# Substitutions in a nanobody against an archaeal PIN domain-containing protein

The target was a PIN domain-containing protein from Archaea.

Target sequence: MNTYVIDAYAWVEYFNGSPLGELVQEIVEDSTNIIYTNIVTVAELASSYSRNRLSFEGECKILKTLSRFHYIDENFAFEAGILHAKLRKDRKHIGLADTFVLLTARKHKAKVVTGDEDFRGLKEVIMIK

Starting nanobody (VHH), numbered sequentially along the chain: QVKLQESGGGLVQPGGSLRLSCASSVPFKSFLFMGWYRQAPGKQRELVAGIFKKGRTNYADSVKGRFTISRDDAKNTVFLQMNSLTTEDTAVYYCNALRGKSFLRSDYWGQGTQVTVSS

Predicted structure:
């Protein structure tokens, strides 16, 4: 049994059915794995789909089926802000959304599955590219 | 166009069984997910059972051990075997499939089939 956090990049590859998405499929469709999605990732996906004039409703149902949502409370937000400031010393382009994903992974002793270069080199991260 | 055709609904006594079928006009390899949702009067539509491309299945807690989802890839048909039915299973059952985003439309629904469990 392994625990993963899937970010927006990885979910897009999964739903597109791309070659990179095959790696994500192997992880999220294995019922022995525990999958988390940070609630901010839902917002990122909804925004991306809307900007491309695509409906996200069907894909959101599947997100809810395959993963557990990790919500953001005040304490998590404070902790994420501090972590973000620390990470920016070495990762100029890392965002708050990336940091929410990473903190979610740390709290669940999980690995982040992503293709976003801002994560490369972190010990908790599995790069799909 | 993707079309999903449901069959097998009807009236059954408590404790009885029904088998629902959903035939697809396109091969199942184009779908990431196929499954069944249900909606009882005055309630929201809920997932009953689903099967993913690699064979992972998911069930609502209320139907685990009583319902079994399966598929026949050669016939492009997904099945829901429903055993030990109770009046709480009375609903319209909808076949659902999700296609990859490379298609303009990804989410498809059947017309629904009524299942009624009553003595």

All structures and outcomes described here were computed from models of the binding interface, and none was measured.

## 1. K53R

The variant carrying K53R, in CDR2, was predicted to bind worse than the starting design. The binder's Lys53 had only grazed the target's Gln25 and Glu29, and arginine did no more. Meanwhile, the neighbouring binder residue Lys54 lost its packing against Glu29.

The substitution preserved the positive charge, so the cost may have come from accommodating a bulkier group that disturbed its neighbour. The starting design remained the running best.

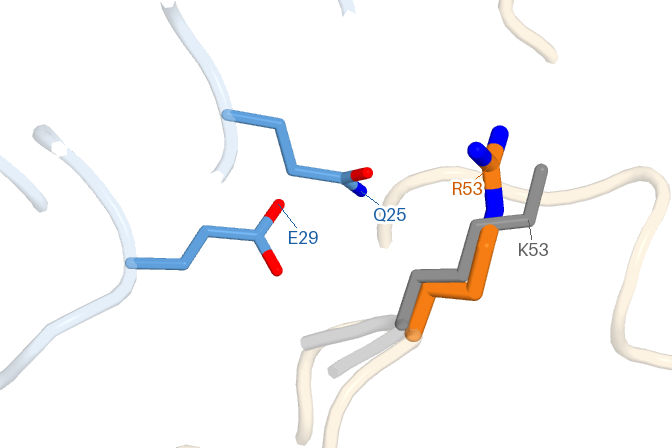
K53R beside the target's Gln25 and Glu29, with the old side chain in gray, the new one in orange and target residues in blue. Only one of the repeated predictions is pictured each time, with dashes for its possible hydrogen bonds; the text follows the consensus of the predictions, so the two can differ.

## 2. S106D

With S106D in CDR3, predicted affinity was far lower. The binder's Ser106 had formed a hydrogen bond with Glu59, on a target helix. The aspartate variant could not be placed reliably on the target, so its contacts were unknown.

A small, neutral hydroxyl probably suited this site better than a larger, charged group. Aspartate would also put a negative charge beside Glu59 while removing a hydrogen bond donor. Ser106 was retained.

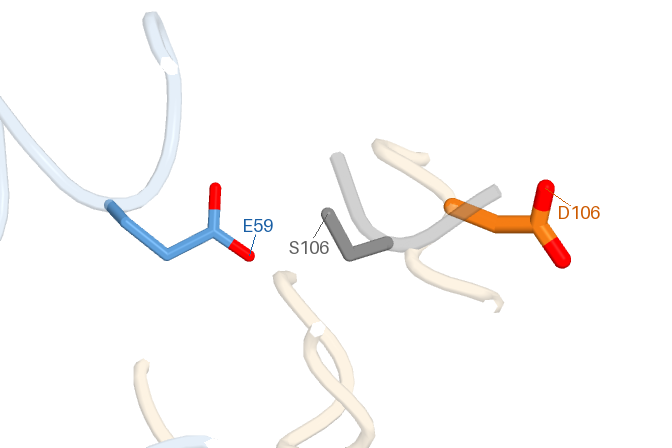
S106D shown with the target's Glu59.

## 3. G100S

The CDR3 substitution G100S was predicted to improve binding. The binder's Gly100 had made only glancing contact with the target's Phe15, and serine extended that light contact to Asn16 and Gly17. Over in CDR2, the binder's Asn58 gained a hydrogen bond to the backbone of the target's Thr65.

Serine's own contacts seemed too slight to explain the gain. Because it allows fewer backbone conformations than glycine, it may have steadied the loop or adjusted how the nanobody sat. This variant became the running best.

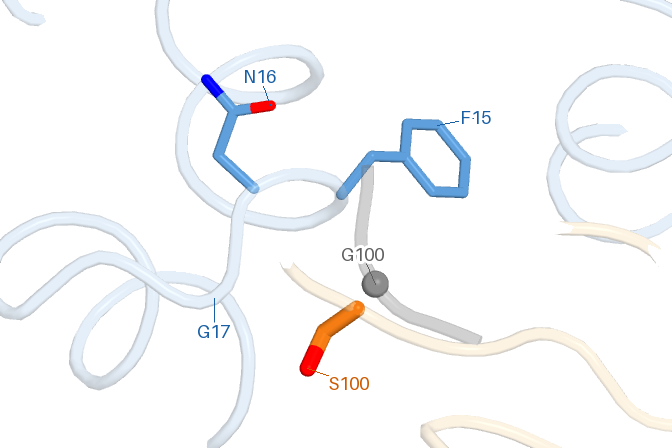
G100S near the target's Phe15, Asn16 and Gly17.

## 4. S102N

Adding S102N in CDR3 gave a variant predicted to bind far worse than the running best. The binder's Ser102 had no consistent target contact, whereas Asn102 formed a main-chain hydrogen bond with the backbone of the target's Asn16. The binder's Ser100 also gained a hydrogen bond to the target's Phe15 backbone, while its Lys54 and Phe103 settled against the target's Glu26 and Val12, respectively.

In exchange, the binder lost the packing of Leu98 against target Phe15, the packing of Tyr37 against target Lys61, and the hydrogen bond from Asn58 to target Thr65. The rearrangement apparently gave up more than it gained, a reason to judge any new hydrogen bond alongside the rest of the interface. The substitution was dropped.

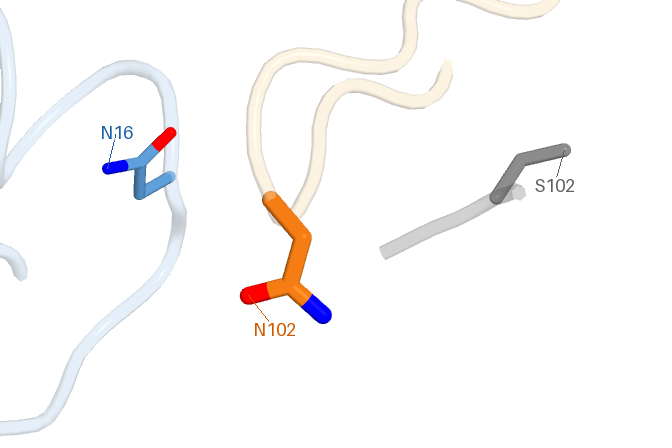
S102N and the target's Asn16, with the old binder superimposed on the new pose.

## 5. F52Y

Predicted affinity fell sharply with F52Y in CDR2. The binder's Phe52 had nestled against the target's Glu29, Ile62, Thr65 and Leu66, a helical surface with considerable nonpolar character. No dependable model of the complex emerged with tyrosine.

Tyrosine adds only a hydroxyl, but that group needs room and, if buried, a hydrogen bond partner. This patch may have offered it neither. Phe52 stayed.

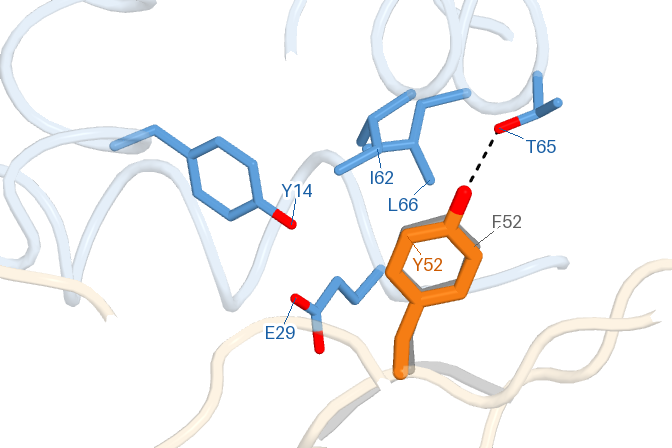
F52Y among the target's Tyr14, Glu29, Ile62, Thr65 and Leu66.

## 6. N58Y+L98K

The variant N58Y+L98K, altered in CDR2 and CDR3, was predicted to bind much worse. The binder's Asn58 had rested against the target's Thr65 and hydrogen-bonded to its backbone. The binder's Leu98 had lain against Phe15, Gly58, Glu59 and Ile62 of the target. How the variant sat on the target was uncertain.

Lysine could have brought a charge into a largely hydrophobic contact, and tyrosine could have been too large to reproduce the asparagine's hydrogen bond. Their effects could not be separated, and neither was kept.

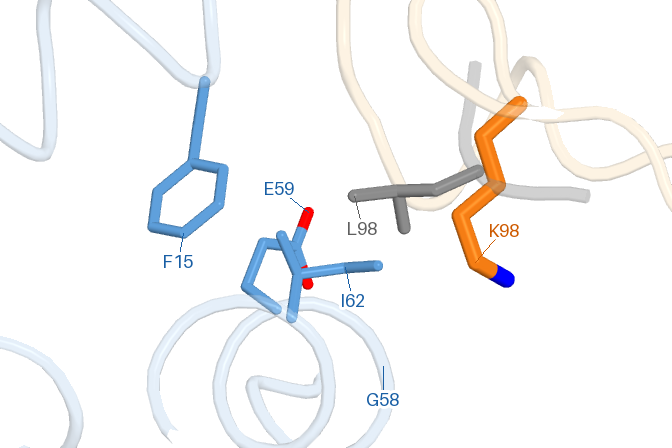
L98K with the target's Phe15, Gly58, Glu59 and Ile62.

## 7. L32F

In CDR1, L32F lowered predicted affinity by a large margin. The binder's Leu32 had made hydrophobic contact with the target's Phe15, but the phenylalanine variant yielded no trustworthy binding arrangement.

Aromatic rings can pair favourably when their geometry allows it. Here the larger, rigid ring perhaps did not fit the space that leucine occupied. The running best kept Leu32.

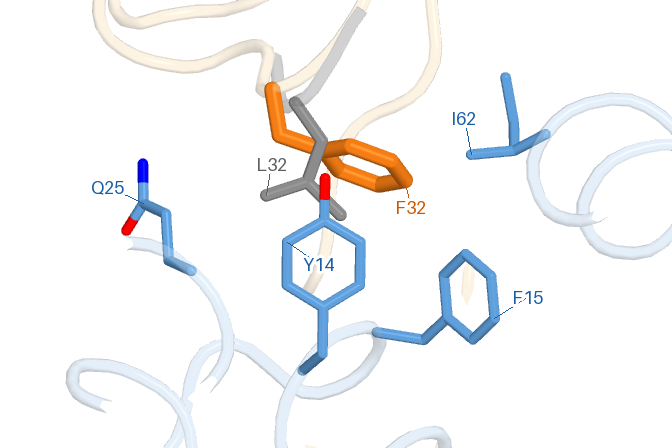
L32F alongside the target's Tyr14, Phe15, Gln25 and Ile62.

## 8. S106K

The S106K variant, in CDR3, was predicted to bind far worse. The hydrogen bond from the binder's Ser106 to the target's Glu59 became a salt bridge from Lys106, an apparently favourable exchange that did not explain the result.

Both a negative and a positive replacement had now fared badly, so charge repulsion could not be the common cause. A reading consistent with both was that the position suited a small, neutral side chain. Ser106 again remained.

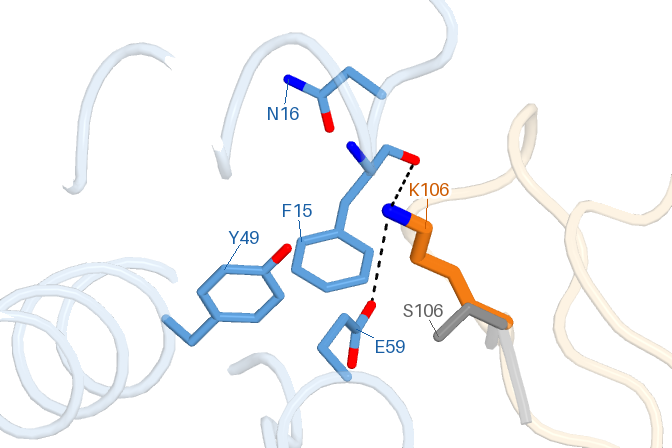
S106K with the target's Phe15, Asn16, Tyr49 and Glu59.

## 9. F33I+K101L

Combining CDR1 and CDR3 substitutions in F33I+K101L made predicted affinity much lower. The binder's Phe33 had leaned against the target's Ile62. Its Lys101, though more engaged in the starting design, only brushed the target's Phe15 and Asn16 in the running best. The variant's placement was too uncertain to assign contacts.

Branched isoleucine may have covered Ile62 less well than a flat ring, and leucine removed a positive charge facing a target site with several glutamates. Either or both could have mattered, and the pair was discarded.

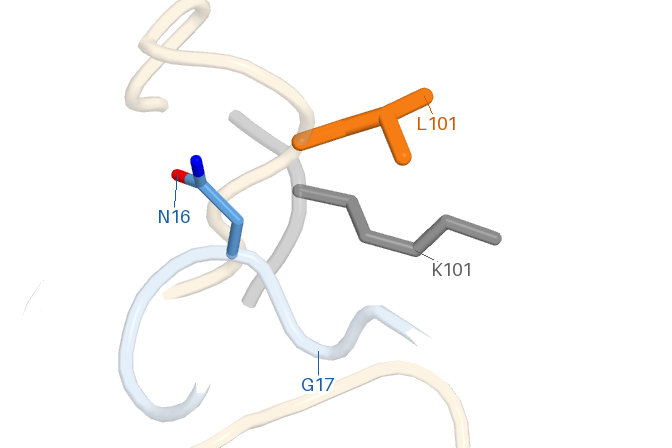
K101L near the target's Asn16 and Gly17.

## 10. K54R+K101R

The variant K54R+K101R, altered in CDR2 and CDR3, was predicted to bind better. The binder's Lys54 had contacted the target's Gln25 and Glu29, with a backbone hydrogen bond to Glu29 and a salt bridge to Glu26. Arg54 preserved these interactions except at Glu26, where packing replaced the salt bridge.

The change at binder position 101 was more extensive. Where lysine had skimmed the surface, Arg101 lay against the target's Asn16, Tyr49, Leu54 and Glu59. It formed a salt bridge with Glu59, a hydrogen bond to the backbone of Ser55, and a backbone-to-backbone hydrogen bond with Phe15.

Arginine's flat guanidinium group can donate hydrogen bonds in several directions while also providing a packing surface. The contacts suggested a contribution from Arg101, but neither substitution was tested alone. Both joined G100S in the new running best.

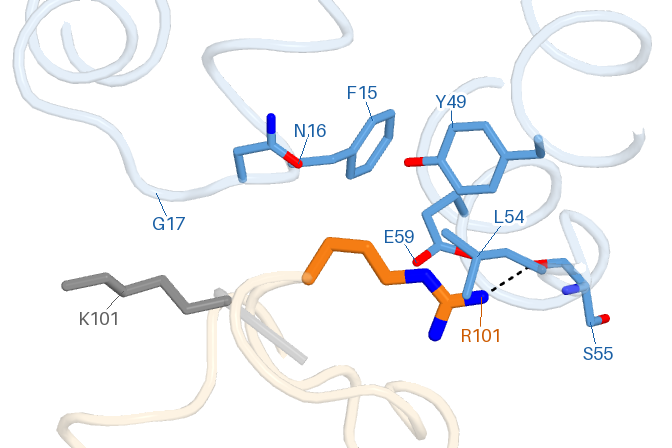
K101R among the target's Phe15, Asn16, Gly17, Tyr49, Leu54, Ser55 and Glu59.

## 11. D107L

Predicted affinity was lower with D107L in CDR3. The binder's Asp107 had sat against the target's Gly58 and formed a salt bridge with Lys61. Leucine contacted Gly58 and the adjacent Glu57 but could not pair with a charge, and the binder's framework residue Trp109 also lost its contact with Lys61.

The aspartate may therefore have both attracted the target lysine and positioned it against the tryptophan. Asp107 was kept.

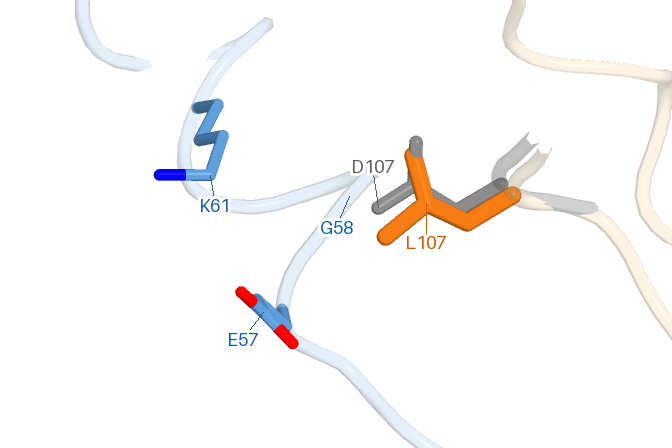
D107L beside the target's Glu57, Gly58 and Lys61.

## 12. R54P+S100G

With R54P+S100G, spanning CDR2 and CDR3, the nanobody was predicted to bind far worse. The binder's Arg54 had lain along the target's Gln25, Glu26 and Glu29, with a backbone hydrogen bond to Glu29. Its Ser100 had lightly touched the target's Phe15, Asn16 and Gly17. The variant gave no reliable bound structure.

Proline lacks a backbone amide hydrogen and restricts loop geometry, so it may have disrupted the interaction with Glu29. S100G also reversed an earlier favourable substitution, so the loss could not be assigned to proline alone. Neither was carried forward.

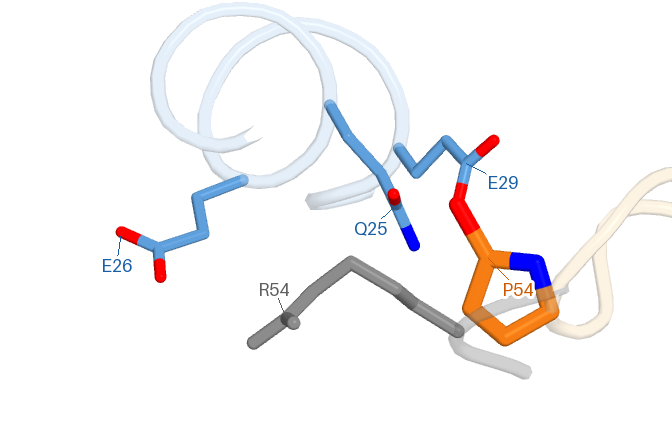
R54P with the target's Gln25, Glu26 and Glu29.

## 13. R56L

The CDR2 substitution R56L left predicted affinity about the same. The binder's Arg56 had hydrogen-bonded to the backbone of the target's Val28 and contacted Glu29, Ser31 and Leu66. Leucine retained only the packing against Glu29 and Ser31.

The lost interactions apparently had little net value, perhaps because they only just repaid the cost of ordering arginine and stripping water from it. With no predicted gain from leucine, the running best kept Arg56.

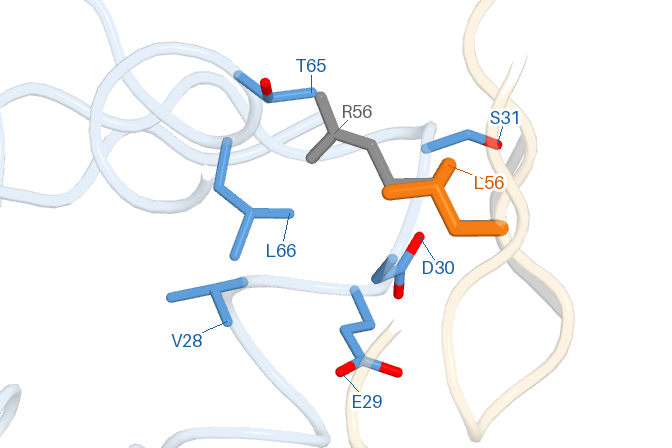
R56L near the target's Val28, Glu29, Asp30, Ser31, Thr65 and Leu66.

## 14. F52S

A large drop in predicted affinity followed F52S in CDR2. The substitution removed the binder's ring from the patch formed by the target's Glu29, Ile62, Thr65 and Leu66, and the resulting complex could not be modelled with confidence.

Serine was probably too small and polar to cover that surface. Taken together with F52Y, this suggested a need for a large, wholly nonpolar side chain of closely matching shape. Phe52 was retained.

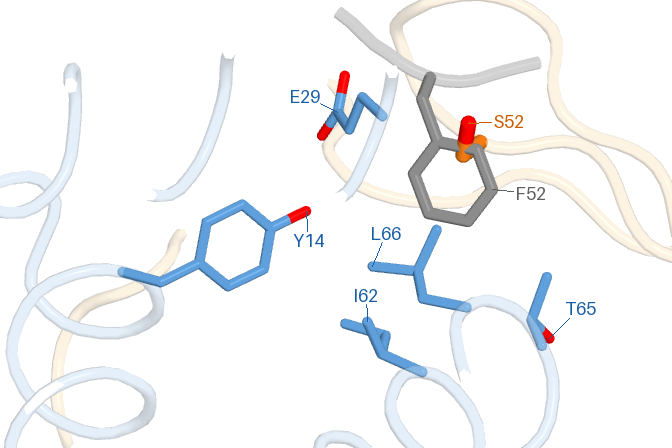
F52S among the target's Tyr14, Glu29, Ile62, Thr65 and Leu66.

## 15. N96D+L98V

The CDR3 variant N96D+L98V was predicted to bind worse. The binder's Asn96 had scarcely reached the target's Lys61, whereas Asp96 formed a salt bridge with it. Val98 kept leucine's contacts with the target's Gly58 and Ile62 but lost those with Phe15 and Glu59. Elsewhere, the binder's Leu32 gained packing against target Ile62, and its Lys53 lost packing against target Gln25.

Valine's shorter reach may have cost more than the salt bridge supplied, although the aspartate's own effect was not isolated. The running best was unchanged.

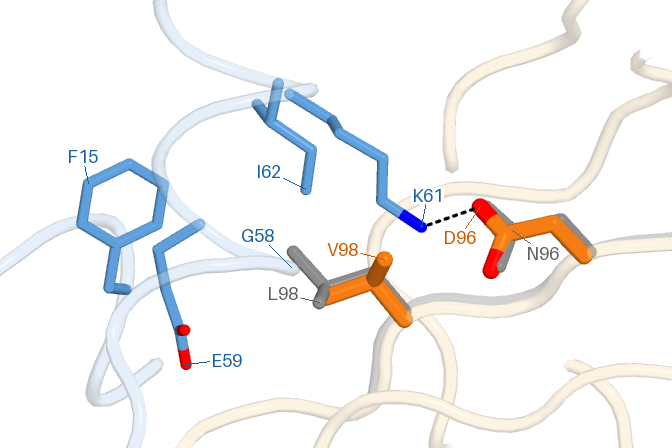
N96D+L98V with the target's Phe15, Gly58, Glu59, Lys61 and Ile62.

## The overall best design and what the predictions favored

The overall best design carried K54R+G100S+K101R. It was predicted to bind far better than the start, and its interface was modelled with confidence.

Final sequence: QVKLQESGGGLVQPGGSLRLSCASSVPFKSFLFMGWYRQAPGKQRELVAGIFKRGRTNYADSVKGRFTISRDDAKNTVFLQMNSLTTEDTAVYYCNALRSRSFLRSDYWGQGTQVTVSS

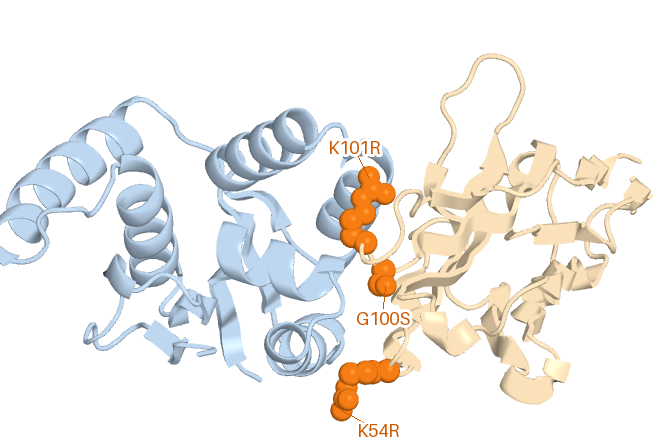
The whole final complex, with the target in pale blue, the binder in pale orange and the side chains that differ from the start as orange spheres.

The predictions favored a closely fitted hydrophobic centre, with the binder's Leu32, Phe33, Phe52 and Leu98 covering the target's Phe15, Ile62 and Leu66. The evidence was most direct for leucine at 32 and phenylalanine at 52, since positions 33 and 98 were changed only in pairs.

Around that centre, they favored aspartate at binder position 107 to meet the target's Lys61, which also lay against the framework's Tyr37 and Trp109. Small, neutral serine suited position 106, opposite the target's Glu59, and serine was preferred to glycine at 100. Arginines at 54 and 101 were favored together, the former along the target's Gln25, Glu26 and Glu29 and the latter reaching Glu59 and nearby backbone. Binder position 56 accepted either arginine or leucine.

The predictions argued against enlarging the binder's Leu32, adding polarity at 52, placing either charge at 106 or removing the acid at 107. They also disfavored arginine at 53 and asparagine at 102 and, less conclusively, proline at 54 and a shorter or charged side chain at 98. Above all, they favored polar contacts that left the hydrophobic packing intact.